Design review: a minibinder for a Eubacterium WXG100 protein

The target is a WXG100 family type VII secretion target from Eubacterium.

Target sequence: MAIGGNIGISSEVLQEKASQFGAKAEEFESLVGEMRNMVNSLEEGWAGNAFQSFVTQFEGLEPSFNATRDLIIQIQQALINAEASYTEFDQQMASAGR

Starting binder sequence: DSLVKELKKVLKKLVKQFKKQVSKMGLSKKHKKLFIKMYVKLVKVVGELIIDLVPDDDKDKKKDVKKLVEKLIKELEKQVDQ

Backbone model:
């Protein structure tokens, strides 16, 4: 690592990015929660079949929300793992050029 | 870089899936606009994560991600009138 020491990857940078991904995962889930709350609140102002179709289609989005959240958390975990192994990989990462 | 690609794929899929579902929701224009505004916020959160993964000195790649996000937001906003 001594040769390429400042290539934008350091223990501190990895820790910050992992923290930011954790925070963004929470923000993403909070926004999804807001959308769920809006769906629930619309029931009282909605008539019949239109509301049920809307709920069904909104529920059709849930797998996409979950996959997105899971990928963000997966990346957070990868950043945490990379930080923990940083000294073991630093020379390879500095010289790889990829 | 491969993580950037994976998040881009998921972001595009989020928008594609929404366009598919919103056409079936039967929403009034008012309610469709509200859902689209909230979905734009989701796209922005993911877009910011992709930008954060790109090294700070690779401004061209950050700019490309910003362009992608803007394009996807426009696609979402078109659903109000379509």
């Amino acid at each position: 690592m001594a040769i390429g020491g400042n290539i934008g990857i350091s223990s501190e940078v990895l820790q910050e990015k992992a923290s930011q991904f954790g925070a963004k995962a929470e923000e993403f889930e909070s926004l999804v929660g807001e959308m769920r709350n809006m769906v629930n609140s619309l029931e009282e102002g909605w008539a019949g079949n239109a509301f049920q179709s809307f709920v069904t289609q909104f529920e059709g989005l849930e797998p996409s929300f979950n996959a997105t959240r899971d990928l963000i958390i997966q990346i957070q975990q990868a950043l945490i793992n990379a930080e923990a192994s940083y000294t073991e990989f630093d020379q390879q990462m500095a010289s790889a050029g990829r | 870089d491969s993580l950037v690609k994976e998040l881009k794929k998921v972001l595009k899929k989020l928008v594609k899936q929404f366009k598919k579902q919103v056409s079936k929701m039967g929403l009034s224009k008012k309610h469709k606009k509200l859902f689209i505004k909230m979905y734009v916020k989701l796209v922005k959160v993911v877009g910011e994560l992709i930008i954060d993964l790109v090294p700070d000195d690779d401004k061209d790649k950050k700019k490309d991600v910003k362009k992608l996000v803007e394009k996807l937001i426009k696609e979402l906003e078109k659903q109000v009138d379509q």

All structures and outcomes described here come from computation, and none has been checked in the laboratory.

Design 1. The edit is L14W, in the binder's first helix, where leucine rests against target S64, F65 and T68. It is predicted to diminish binding sharply, and the starting design remains the running best. The model cannot place the variant reliably on the target. Tryptophan is probably too bulky for the space between the helices.

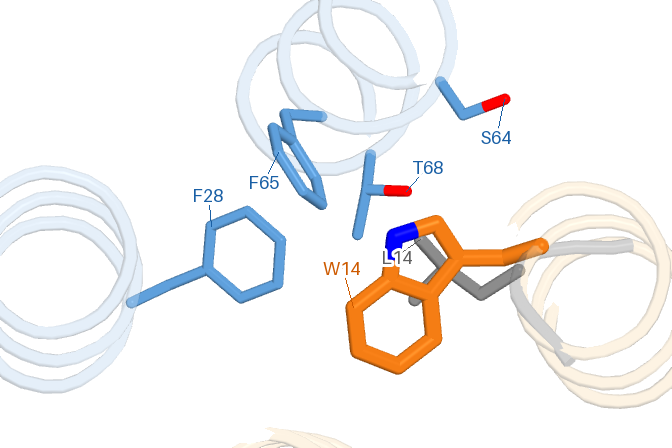
L14W beside target F28, S64, F65 and T68, with the variant laid onto the earlier pose, the old side chain gray, the new one orange and target residues blue. In every panel, a dashed line is a polar contact in that particular model; the text counts only contacts that most of the models share.

Design 2. F35M changes a phenylalanine in the binder's second helix that lies among target M35, M38, F54 and F58. Predicted binding is essentially unchanged, so the edit is not kept. Methionine loses target M35 but still reaches the others, suggesting that this greasy patch accepts a flexible hydrophobic chain about as readily as a ring.

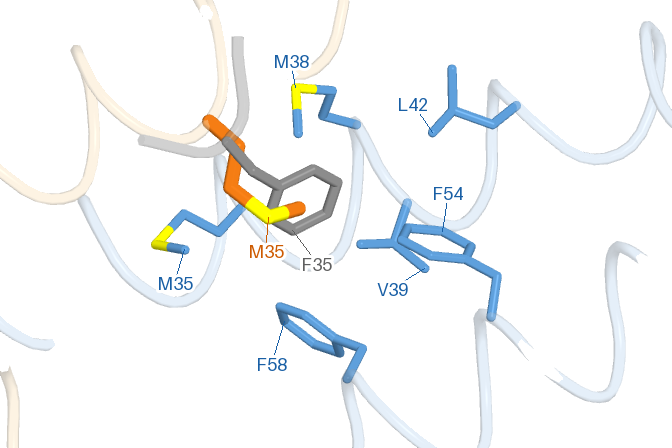
F35M among target M35, M38, V39, L42, F54 and F58.

Design 3. L3M and V10Q come together in the first helix, where L3 touches target I75 and V10 touches target T68 and L71. The pair is predicted to improve binding and becomes the running best. M3 stays on I75, while Q10 keeps valine's partners, reaches A67 and hydrogen-bonds to T68. Binder Q17 also meets target S64, and binder L14 loses T68. Glutamine plausibly suits this partly polar surface by both packing and bonding, but neither edit is tested alone, so the credit cannot be divided.

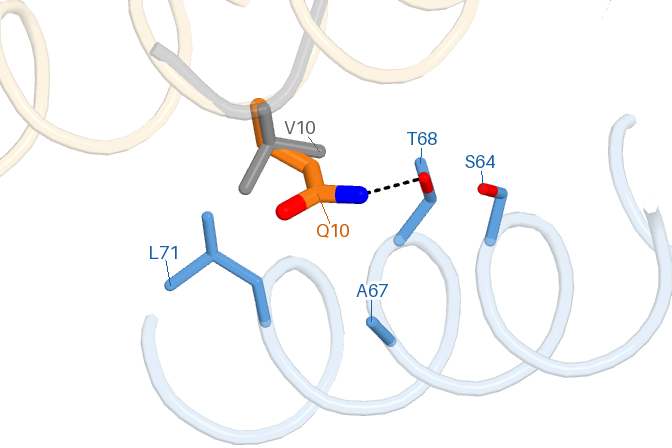
V10Q with target S64, A67, T68 and L71.

Design 4. Q17Y replaces the first-helix glutamine that now leans on target S64. The calculation strongly disfavors it, and design 3 stays the running best. No dependable complex emerges. A large, rigid ring may not fit against this stretch of the target helix.

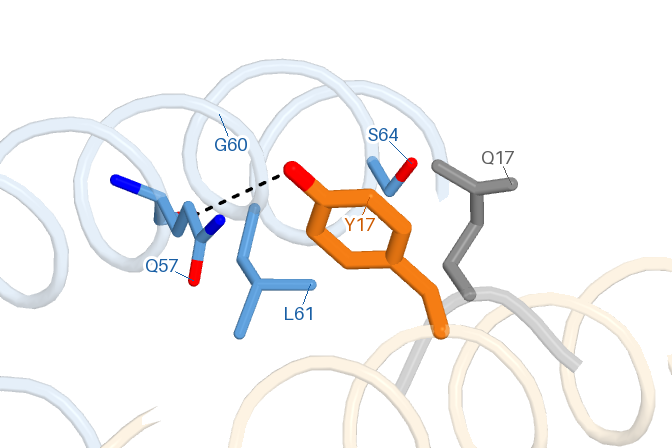
Q17Y near target Q57, G60, L61 and S64.

Design 5. L34E alters a leucine in the second helix whose target partner is M38. This edit is predicted to boost binding, and it joins the running best. Glutamate still lies against M38, while binder Q17 loses its contact with S64. The contacts do not explain the gain. Possibly the position is exposed enough that glutamate can pack with its carbon stem and leave its charge in water.

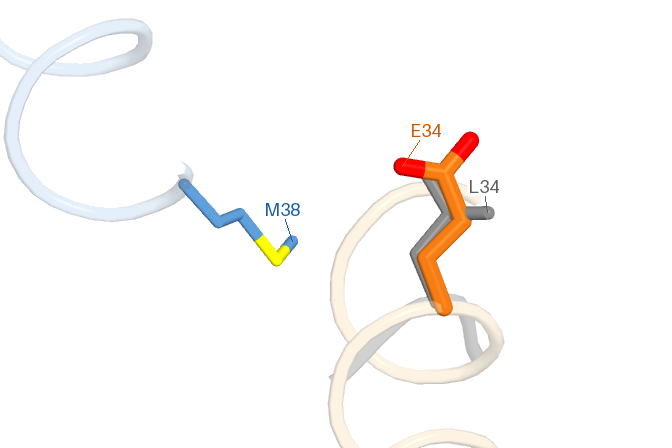
L34E next to target M38.

Design 6. E6W changes a glutamate early in the first helix that touches target L71. It is predicted to impair binding severely and is dropped. The variant has no trustworthy bound position, so the cause is uncertain. Tryptophan might crowd the target, or the lost charge might matter to this lysine-rich helix.

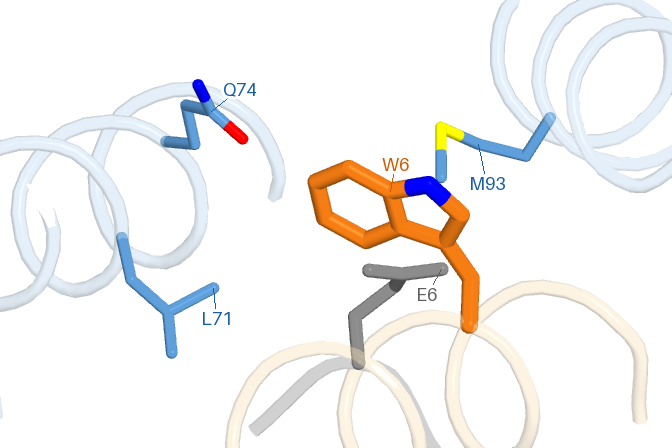
E6W with target L71, Q74 and M93.

Design 7. V45I lengthens a second-helix valine that, in the running best, contacts target K24 and E27. The calculation favors the edit, and it is carried forward. Isoleucine keeps those partners and extends to target F28 and L31, and binder Q17 returns to S64. The added methyl group probably fills a little hydrophobic space while preserving valine's branched shape.

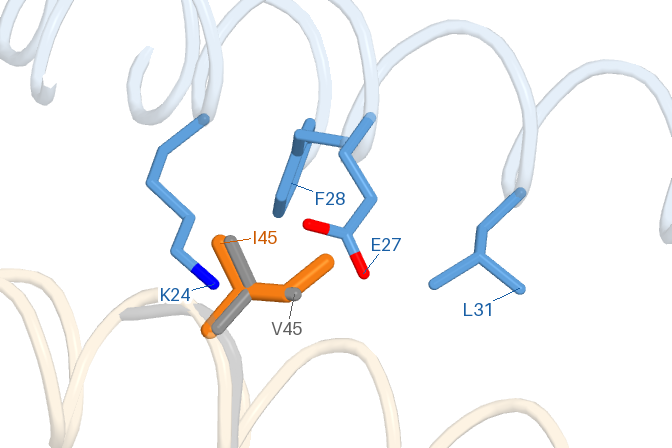
I45 replacing V45 against target K24, E27, F28 and L31.

Design 8. L7K and Q21D both alter the first helix. L7 sits against target F21, L71 and I75, and Q21 against target Q57, G60 and L61. Together they are predicted to diminish binding greatly, leaving design 7 as the running best. The model finds no convincing way to dock the variant. Lysine would bring a charge into a hydrophobic cluster, and aspartate is shorter than glutamine and less suited to a helix, so either edit or both could be responsible.

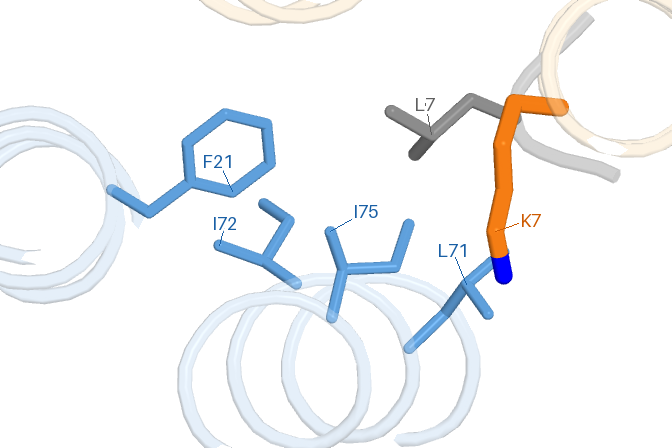
L7K among target F21, L71, I72 and I75, with the variant laid onto the earlier pose.

Design 9. Q17N shortens the first-helix side chain that rests on target S64. Predicted binding hardly moves, and glutamine is retained. Asparagine replaces the packing contact with a hydrogen bond to S64. Taken with Q17Y, this suggests that the site accepts modest polar side chains but not a bulky aromatic one.

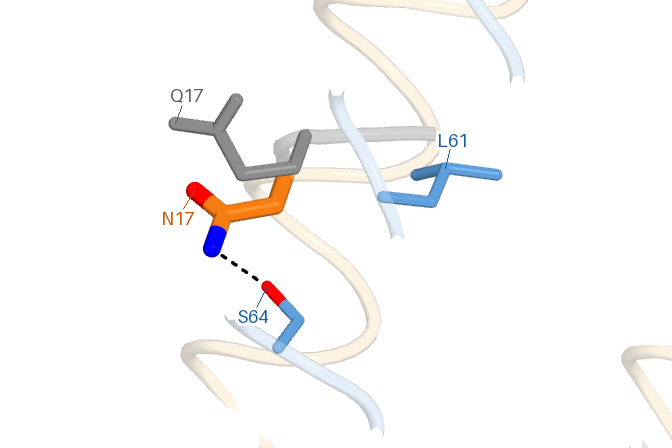
Q17N beside target L61 and S64.

Design 10. L14H returns to the first-helix leucine, which now contacts target F28, S64 and F65. The edit is heavily disfavored by the calculation and is discarded. Histidine stays on S64 and F65 and hydrogen-bonds to the F65 backbone, but it loses F28. Binder Q17 gains a hydrogen bond to S64, while binder Q10 loses A67 and T68, including its hydrogen bond. The new bonds apparently cannot compensate for a polar ring disturbing a close hydrophobic fit.

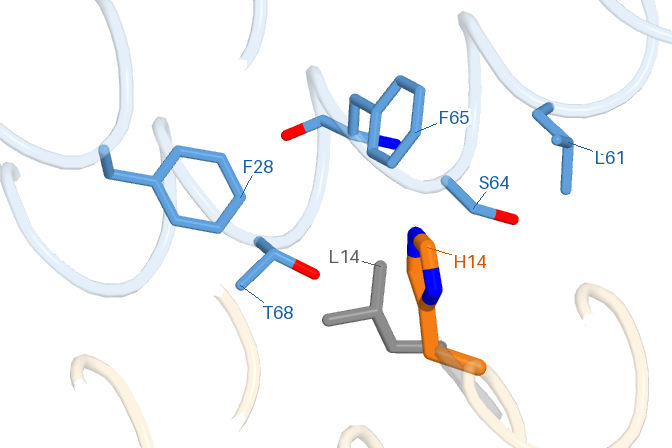
L14H with target F28, L61, S64, F65 and T68.

Design 11. F18M and L42E change one residue in each helix. F18 touches target L61, and binder L42 lies among target F28, L31, V32, M35 and F65. The pair is predicted to leave binding about the same, and neither edit is adopted. M18 contacts F65 instead of L61, while E42 keeps F28, L31 and M35 but loses V32 and F65. Other contacts shuffle, with binder Y39 picking up L61 and binder F35 gaining V39. Tolerance of a charge in so greasy a spot is surprising. Repacking may offset its cost, but the effect of E42 alone is unknown.

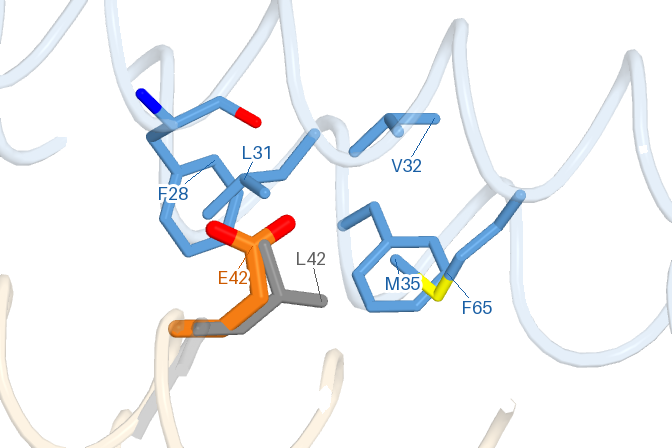
L42E among target F28, L31, V32, M35 and F65.

Design 12. L49K replaces a leucine late in the second helix that nestles against target F21, K24 and I72. A large loss of binding is predicted, so the leucine stays. The model yields no reliable complex. Lysine would probably have to bury its charge beside F21 and I72, close to the like charge of target K24.

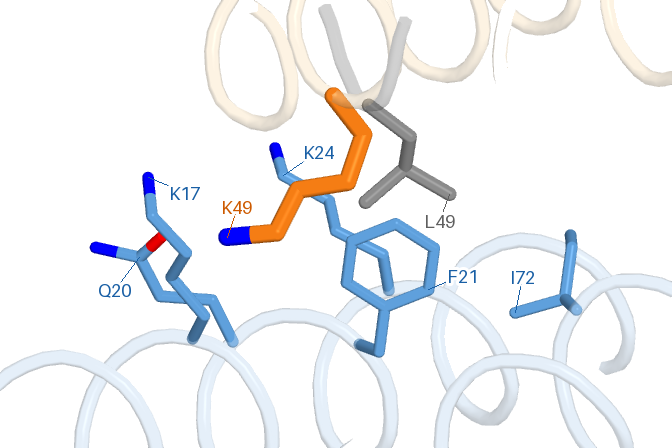
L49K near target K17, Q20, F21, K24 and I72, with the variant laid onto the earlier pose.

Design 13. L14V shortens the first-helix leucine that meets target F28, S64 and F65. It is predicted to impair binding greatly, and the running best is unchanged. The binder shifts on the target, leaving V14 against A67 instead. Binder L11, F18 and M25 find new contacts, but M3 loses I75, E6 loses L71 and Q10 loses A67. Since larger, more polar and smaller replacements all fare badly, leucine's particular size and shape seem to hold the helix in register.

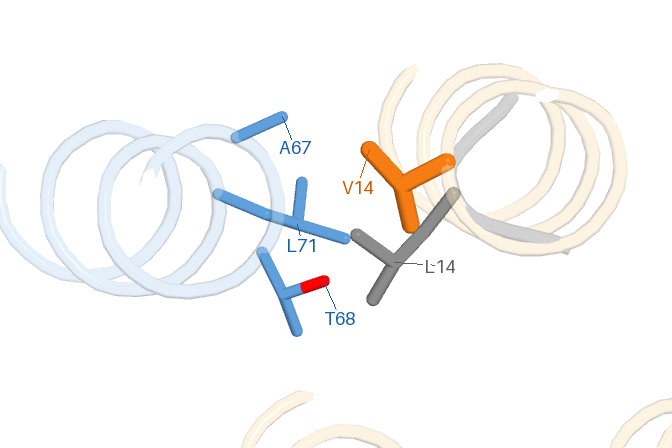
L14V with target A67, T68 and L71, with the old binder laid onto the new pose.

Design 14. I45E changes the second-helix isoleucine lying against target K24, E27, F28 and L31. The calculation strongly disfavors this edit, and it is set aside. No credible bound arrangement is found. Although glutamate could in principle pair with K24, it would also sit near the negative E27 and give up hydrophobic packing. This fits the earlier preference for isoleucine over valine.

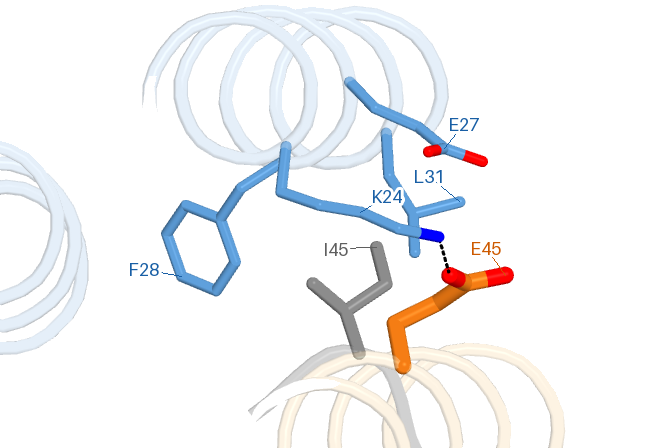
I45E against target K24, E27, F28 and L31.

Design 15. D52N removes the charge from a second-helix aspartate that forms a backbone hydrogen bond with target K17. The predicted effect on binding is negligible, and aspartate is kept. Asparagine preserves that bond and adds one to target Q20. Neither the charge nor the extra bond seems to count for much, perhaps because water competes at this edge of the interface.

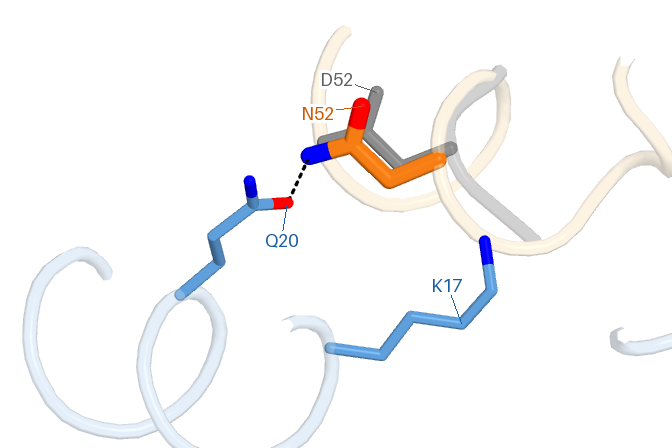
D52N with target K17 and Q20.

Design 16. Y39F removes the hydroxyl from a second-helix tyrosine that contacts target M35 and F65. It is predicted to improve binding and becomes the running best. Phenylalanine keeps the same partners. Binder L14 regains T68 and binder F35 trades L61 for V39, while binder E6 loses L71 and Q21 loses Q57. The likely benefit is that a polar hydroxyl no longer has to sit in hydrophobic surroundings.

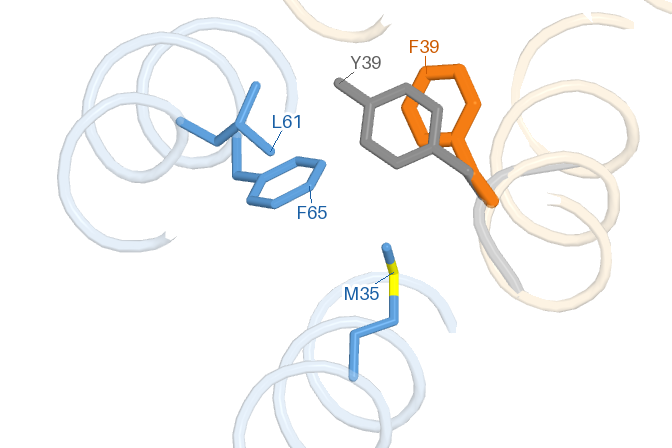
Y39F with target M35, L61 and F65.

Design 16 is the best overall, carrying L3M, V10Q, L34E, V45I and Y39F. Its interface is modelled with confidence, and it is predicted to bind far better than the starting design.

Final binder sequence: DSMVKELKKQLKKLVKQFKKQVSKMGLSKKHKKEFIKMFVKLVKIVGELIIDLVPDDDKDKKKDVKKLVEKLIKELEKQVDQ

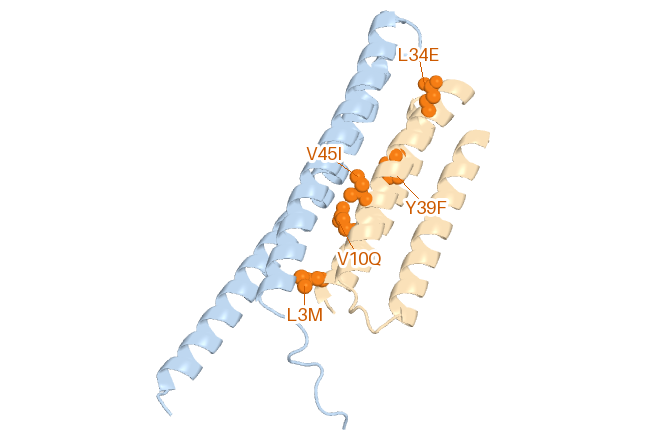
The final complex, with the target pale blue, the binder pale orange and the side chains that differ from the start as orange spheres.

The predictions favor two helices covering the target's long hydrophobic face, from F21 and I75, through F28 and F65, to M35, M38 and F58. On the binder, they favor leucine at 14 over every alternative tried, leucine at 49 against target F21 and I72, and phenylalanine without a hydroxyl at 39. Isoleucine is preferred at 45, although its reach to target F28 and L31 does not persist in the final model. Position 35 takes either phenylalanine or methionine. Keeping L7 hydrophobic looks prudent, though it is only changed alongside Q21.

Toward the margins, the calculation favors polar side chains that can also pack: glutamate at binder position 34, glutamine at 10 (tested only with M3), and glutamine or asparagine at 17. Binder E48 holds a salt bridge to target K24 in both the starting and final models, but is never varied. The predictions argue against bulky aromatics at 6, 14 and 17, against the charges tried at 45 and 49, and against counting on an extra hydrogen bond to make up for lost hydrophobic fit.